Engineer: What are we starting from, and how does it sit?

The target is a bacterial 4-carboxymuconolactone decarboxylase: MPIEGFEAGLKVRREVLGDEYVDRAFEGVTDFDREFQEFVTATAWGQVWTRDGLSRRDRSLLNLGMLAALGKSTELATHIRAGLGNGVTPDEISEVFRQVFIYCGAPAARAARRIAKQVLRDQGVDA

The starting nanobody is: QVQLVESGGGLVQAGDSLTLSCAASGRTISTYTMGWFRQHPGKEREFVASIVSNGRTTYYADSVKGRFTISRDDVKNMVYLQMNSLKPEDTAVYYCAASGWNMIGTRAEKYSYWGQGTQVTVSS

A model of the two together, with the target as the first chain:
Amino acid sequence: MPIEGFEAGLKVRREVLGDEYVDRAFEGVTDFDREFQEFVTATAWGQVWTRDGLSRRDRSLLNLGMLAALGKSTELATHIRAGLGNGVTPDEISEVFRQVFIYCGAPAARAARRIAKQVLRDQGVDA
Amino acid sequence: QVQLVESGGGLVQAGDSLTLSCAASGRTISTYTMGWFRQHPGKEREFVASIVSNGRTTYYADSVKGRFTISRDDVKNMVYLQMNSLKPEDTAVYYCAASGWNMIGTRAEKYSYWGQGTQVTVSS
């Protein structure tokens, strides 16, 4: 079944996360998760990230806060890397985690800061 | 597949300026982080500068800050390194590199595509 927004979603996903990241994501796809991966690409990327109501940069900042609060460590690390690639700065990431501390609690913010330090170190930034 | 070809290297005197160019082909570089690295004789490649895909966010090694400027022209599929106030310590082979990860791009192992390099020699 054709899913509306797949081609547009794939384009935006590559622009936000990078071609190699997306290539690896699809290399790992099997019959078990092919439909899910296509659906995520078409909806999240093709029907939400494509909208101009928030910039991609602002969507990246919003995602960092939500992923930190939910404790989604793998996804948080991915979106910190991608946010830096979209012009989010380490100082802005720190500000997001200050917001998370106040509204979501110290343990969530502390865990998020630890993940961000690891991502920055992996990117060659002294953190 | 991205192919990268550097040009613009040469022999200059300390204090001079030089512009390196990197022509990309095979794919548009618009979604790539582009970087310049350099290699002194007998040493590993070291980071010089990078520019992420947004075209505005740049990073520089401390040794070149204020002297070097990286830029990109995604329409022409080109990357540039403007090198001002050159010093003998800048003598190296300079490499253009591209990464398909959306990232800052300061670590050589994160780049998948490399040019052949261009020699820059700065005499005292």
């Amino acid at each position: 079944m054709p899913i509306e927004g797949f081609e547009a979603g794939l384009k935006v996903r590559r622009e936000v996360l990078g071609d190699e990241y997306v290539d690896r994501a699809f290399e790992g796809v099997t019959d078990f998760d092919r439909e899910f991966q296509e659906f995520v690409t078409a909806t999240a990327w093709g029907q939400v990230w494509t909208r101009d109501g928030l910039s991609r940069r602002d969507r990246s900042l919003l995602n960092l806060g939500m992923l930190a609060a939910l404790g989604k460590s793998t996804e948080l690390a991915t979106h910190i890397r991608a946010g830096l690639g979209n012009g989010v700065t380490p100082d802005e990431i720190s500000e997001v985690f200050r917001q998370v501390f106040i509204y979501c609690g110290a343990p969530a913010a502390r865990a998020a800061r630890r993940i961000a330090k690891q991502v920055l170190r992996d990117q060659g930034v002294d953190a | 597949q991205v192919q990268l070809v550097e040009s613009g290297g040469g022999l200059v005197q300390a204090g001079d300026s030089l512009t390196l160019s990197c022509a990309a082909s095979g794919r548009t570089i618009s979604t790539y982080t582009m970087g310049w690295f350099r290699q002194h004789p007998g040493k590993e490649r070291e980071f010089v500068a990078s520019i992420v895909s947004n075209g505005r966010t740049t990073y520089y090694a401390d040794s070149v800050k204020g002297r070097f400027t990286i830029s990109r022209d995604d329409v022409k599929n080109m990357v540039y390194l403007q090198m001002n106030s050159l010093k003998p310590e800048d003598t190296a082979v300079y490499y253009c590199a591209a990464s398909g990860w959306n990232m800052i791009g300061t670590r050589a192992e994160k780049y998948s595509y490399w040019g052949q390099g261009t020699q820059v020699t700065v005499s005292s």

Analyst: All structures and binding effects here are computed predictions, not measurements. Numbering runs sequentially along each chain. The binder's CDR3 dominates: G100, W101 and N102 meet the target's largely helical E15 to R24 stretch, M103 and I104 lie against target R81 and L84, and T106, R107 and K110 reach target R121 to G124. CDR1 contacts target E15 and D19, while CDR2 rests on target G85. This design is the reference until something outranks it.

Engineer: What does G100H, in CDR3, do in the first round?

Analyst: It ranks worse and is dropped. The glycine's backbone hydrogen-bonds to target D19 and E20, whereas the histidine variant cannot be placed reliably. Such a close backbone approach probably leaves little room for a ring.

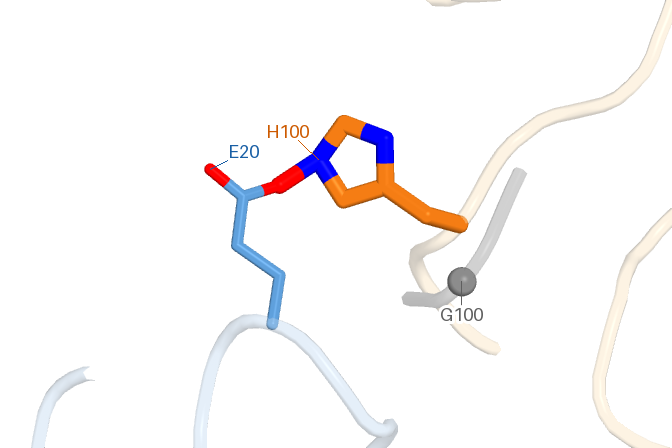
G100H beside target E20, with the old residue in gray, the new in orange and the target in blue. Only one of the repeated predictions is pictured each time, with dashes for its possible hydrogen bonds; a bond that most other predictions lack is treated as absent in the text.

Engineer: And Y59L, in CDR2?

Analyst: Predicted affinity rises, making this the reference. Tyrosine has no consistent partner, and leucine only grazes target V125. Elsewhere, binder N54 gains a hydrogen bond to the backbone of target N86, while binder I104 loses its bond to target Q123. The smaller hydrophobic side chain may help indirectly, by letting the loops settle differently.

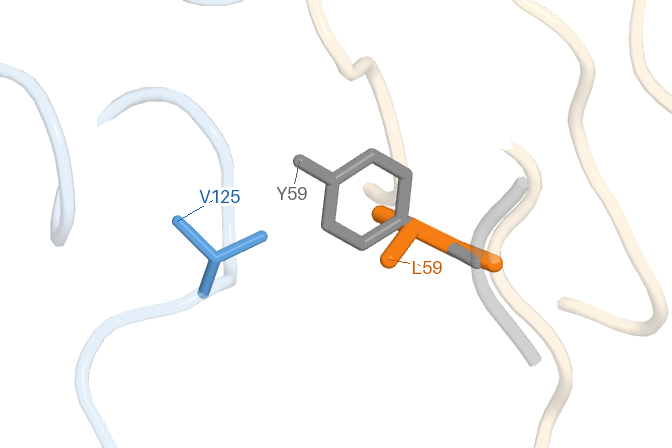
Y59L with target V125.

Engineer: What about S99D+G105Y, both in CDR3?

Analyst: That is a large predicted loss. The original residues lightly touch target E20 and Q123, respectively, and the mutant has no dependable pose. Aspartate could repel E20, or tyrosine could crowd Q123, but this round cannot separate them.

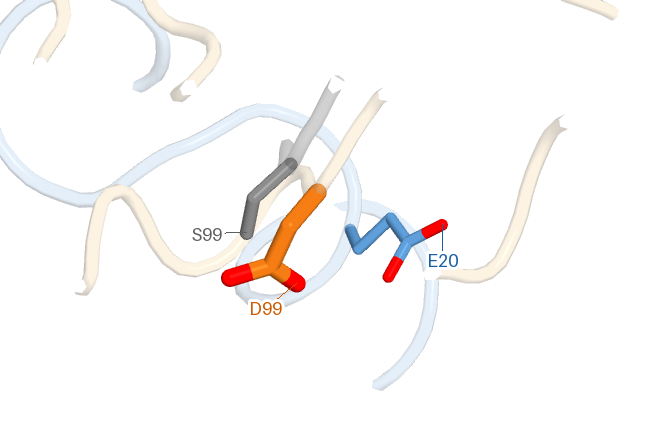
S99D near target E20.

Engineer: How does W101Y+N102M fare, in the same loop?

Analyst: It ranks far worse, with its placement uncertain. In the reference, tryptophan lies against target E20, Y21, R24 and R81, and asparagine hydrogen-bonds to target N86 and the backbone of E15 and V16. Tyrosine offers less surface and methionine lacks the bonding amide, so either could be responsible.

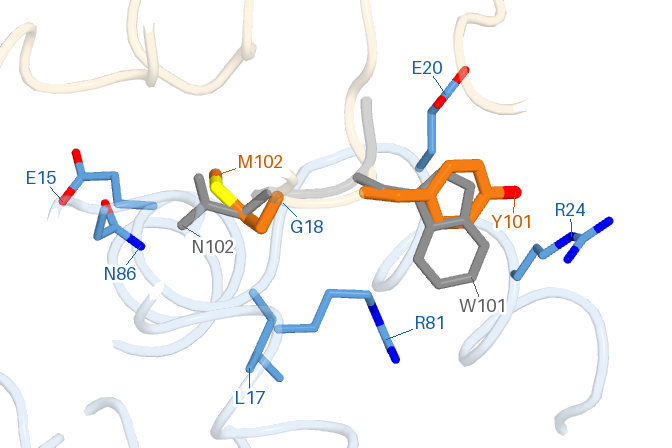
W101Y+N102M among target residues including E15, E20, R24, R81 and N86.

Engineer: What comes of R27Y+S112N, in CDR1 and CDR3?

Analyst: Predicted affinity falls steeply. Binder R27 forms salt bridges with target D19 and D23, despite the target's positive R14 nearby, and binder S112 hydrogen-bonds to target E20. The mutant yields no trustworthy complex. Removing the charge that complements this acidic patch is a plausible cause, though S112N may contribute.

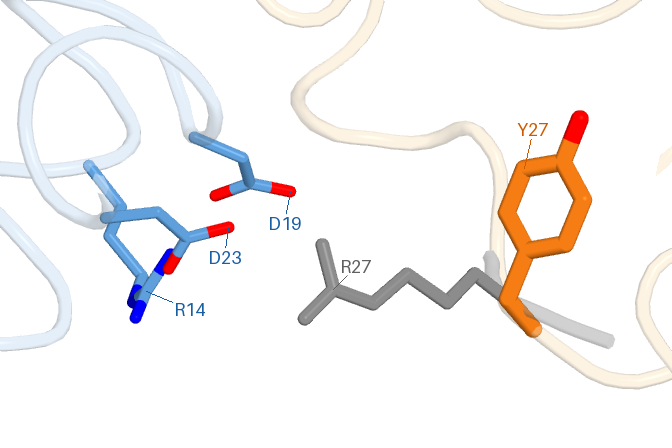
R27Y with target R14, D19 and D23.

Engineer: And S53A+T57S, in CDR2?

Analyst: The pair is predicted to be harmful. Before and after, these positions only skim target G85 and G87. One loses a hydroxyl and the other a methyl, yet CDR3 gains contacts, so the contacts don't explain the decline.

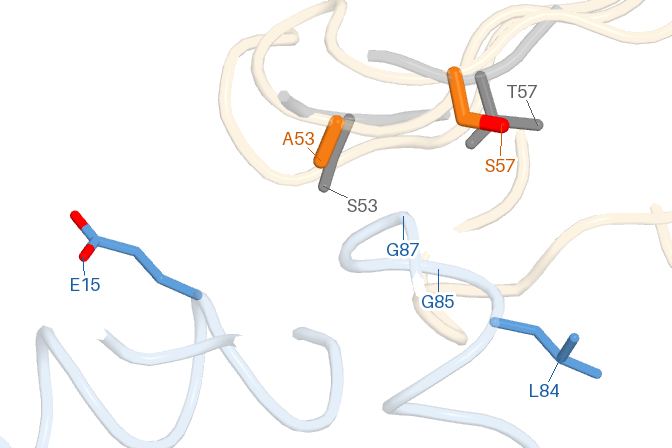
S53A+T57S with target E15, L84, G85 and G87.

Engineer: What does Y32R do in CDR1?

Analyst: It brings a large predicted loss. Tyrosine rests against target D19, and with arginine no convincing pose emerges. A positive charge near aspartate looks attractive, but the ring's shape may matter more, perhaps by supporting the loops.

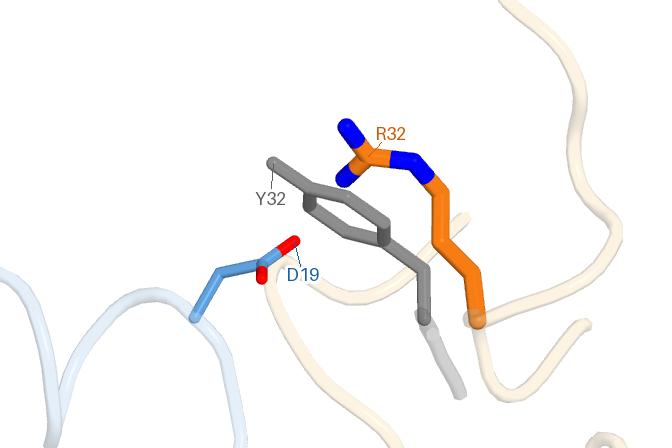
Y32R beside target D19.

Engineer: How about I104V, in CDR3?

Analyst: It ranks worse, so the reference still carries only Y59L. Valine keeps the packing against target L84 and restores the backbone bond to target Q123. However, binder K110 loses its salt bridge to target D122, and binder N54 and R107 also lose contacts. Trimming a carbon may shift how the loop sits.

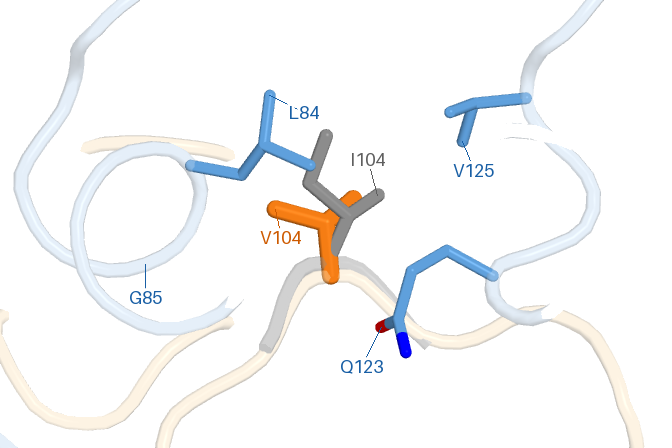
I104V with target L84, G85, Q123 and V125.

Engineer: What happens with R56K+G105T, in CDR2 and CDR3?

Analyst: It is a predicted gain, and both mutations are kept. Where glycine merely brushes target Q123, threonine nestles against it and hydrogen-bonds to its backbone. Lysine gives up arginine's faint contact with target N86. Threonine looks the likelier contributor, but other contacts rearrange too, and this round isolates neither.

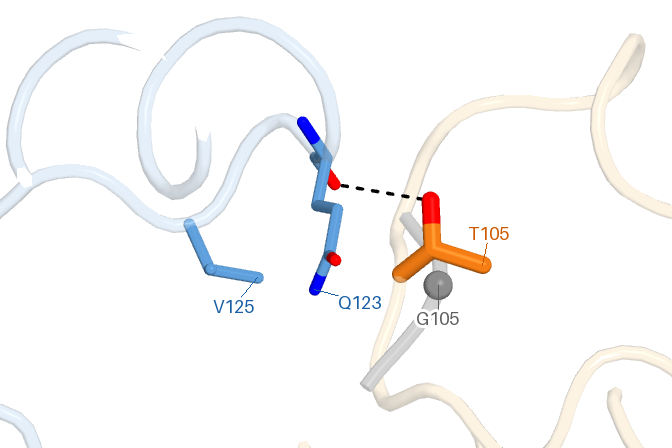
G105T with target Q123 and V125.

Engineer: And V52Y+T106Q, in those same loops?

Analyst: That is predicted to be very harmful, leaving the pose unresolved. Valine sits against target G85, and threonine hydrogen-bonds to the backbone of target Q123 and G124. Both lie close to the target's main chain, where larger side chains may not fit.

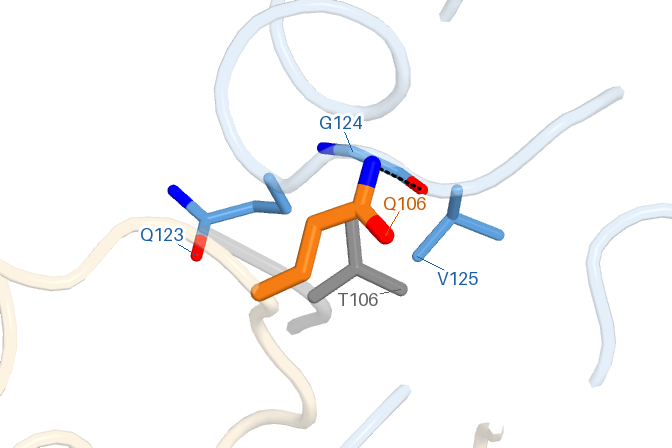
T106Q with target Q123, G124 and V125.

Engineer: Where does N102M+R107H, in CDR3, rank?

Analyst: Far below the reference, with no reliable placement. Methionine cannot reproduce asparagine's side-chain bonds to target E15, V16 and N86, and histidine may not reach the backbone of target R121 as arginine does. Both rounds containing N102M fare badly, which casts suspicion on it, although it never appears alone.

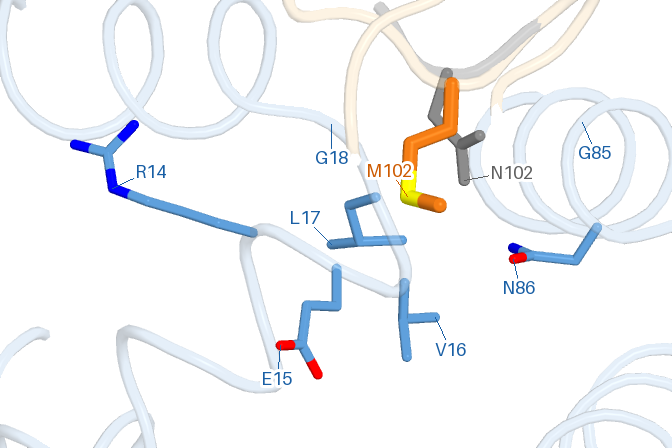
N102M among target residues including E15, V16, G85 and N86.

Engineer: What about S99N, near the start of CDR3?

Analyst: It is predicted to be helpful and joins the reference. Serine grazes target E20, while asparagine has no lasting target contact. Binder W101 regains packing against target R81, but hydrogen bonds to target D19 and E20 disappear elsewhere, so the contacts offer no clear explanation.

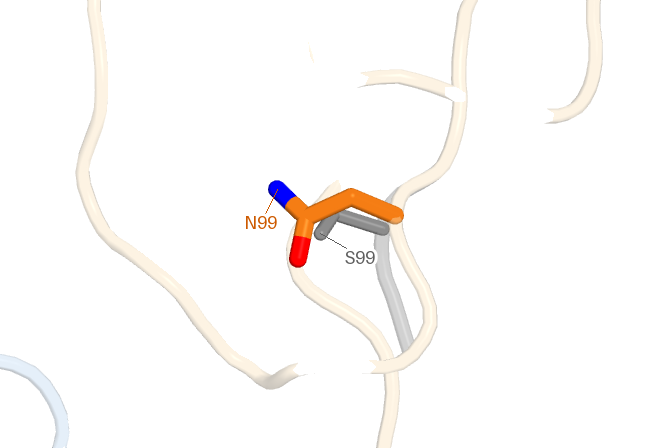
S99N, with no target residue near enough to draw.

Engineer: How does V52T+K56G do in CDR2?

Analyst: It ranks better, and both carry forward. Threonine keeps valine's packing against target G85 and adds a hydrogen bond to its backbone. Glycine, replacing a partnerless lysine, lightly touches target G85 to G87, and binder T57 now bonds to the backbone of target L84, G85 and G87. A valine-sized polar residue and a more flexible turn may together let CDR2 draw closer.

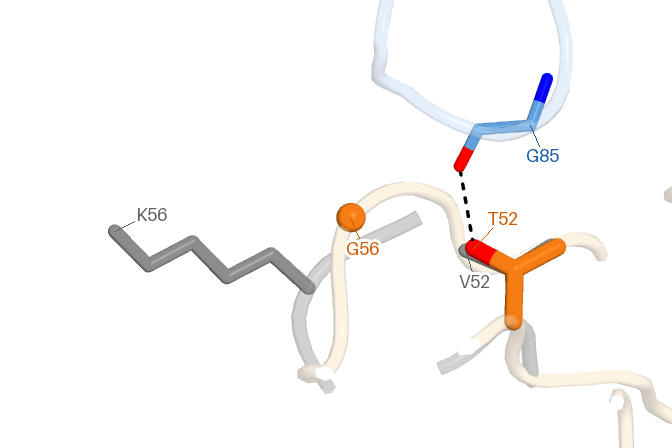
V52T+K56G beside target G85.

Engineer: And W101R+R107K, in CDR3?

Analyst: Predicted affinity drops sharply. The new arginine leaves tryptophan's site at target E20, Y21, R24 and R81 for target R14, E15 and D19, forming a salt bridge with D19. Lysine loses the bond to target R121, and binder T52 comes off target G85. The salt bridge apparently cannot compensate for the shifted pose, though either mutation could drive the loss.

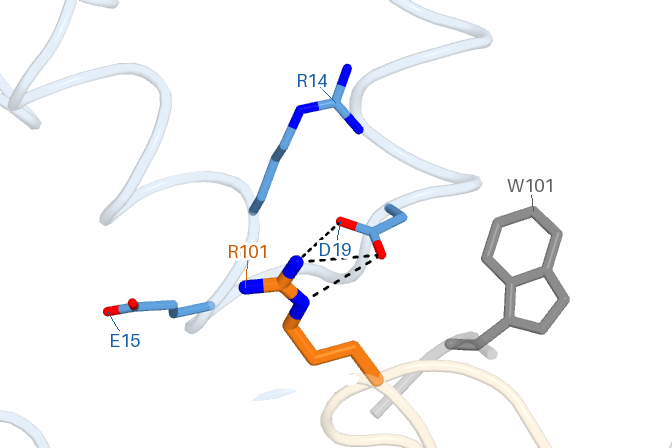
W101R with target R14, E15 and D19, the old binder overlaid on the new pose.

Engineer: What does T105S do in that loop?

Analyst: It ranks far worse. Serine retains both the packing and the hydrogen bond with target Q123, yet binder T52 and T57 lose bonds to the target backbone around L84 and G85. Threonine's methyl may hold CDR3 in a shape that also seats CDR2.

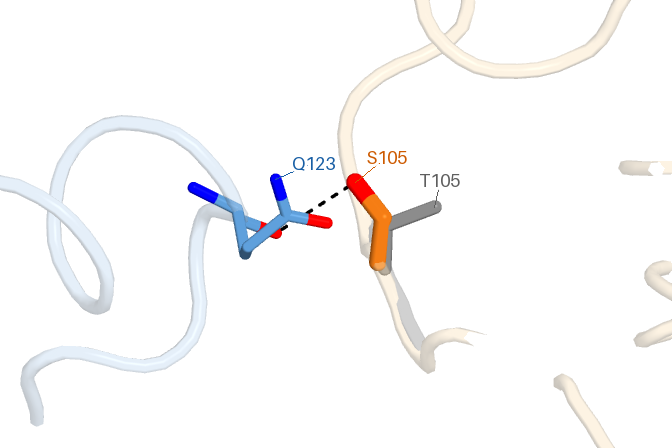
T105S beside target Q123.

Engineer: Which design is best overall?

Analyst: The one carrying V52T+R56G+Y59L+S99N+G105T, which ranks far above the start and has a confidently predicted interface: QVQLVESGGGLVQAGDSLTLSCAASGRTISTYTMGWFRQHPGKEREFVASITSNGGTTLYADSVKGRFTISRDDVKNMVYLQMNSLKPEDTAVYYCAANGWNMITTRAEKYSYWGQGTQVTVSS

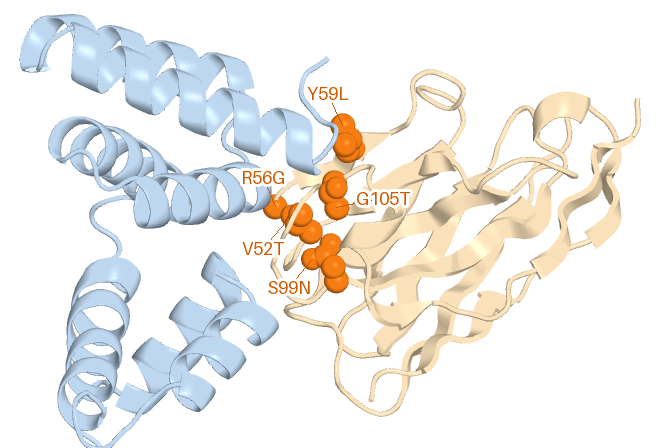
The final complex, with the target pale blue, the binder pale orange and side chains that differ from the start as orange spheres.

Engineer: So what does this target want from a binder?

Analyst: The predictions favor a CDR3 with glycine at 100 against the target backbone, tryptophan at 101 by target Y21, R24 and R81, a hydrogen-bonding asparagine at 102, and isoleucine at 104 on target L84. Threonines at binder 52, 57, 105 and 106 suit the accessible target backbone around G85 and Q123. Binder R27 and K110 complement target acids, and binder R107 reaches target R121. Around these, the predictions favor binder Y32, G56, L59 and N99.

They disfavor bulk at close approaches, arginine in place of the aromatics at 32 and 101, and trimming the branched residues at 104 and 105, even when the local contacts survive. Preferences drawn from paired mutations or from contacts alone remain less certain.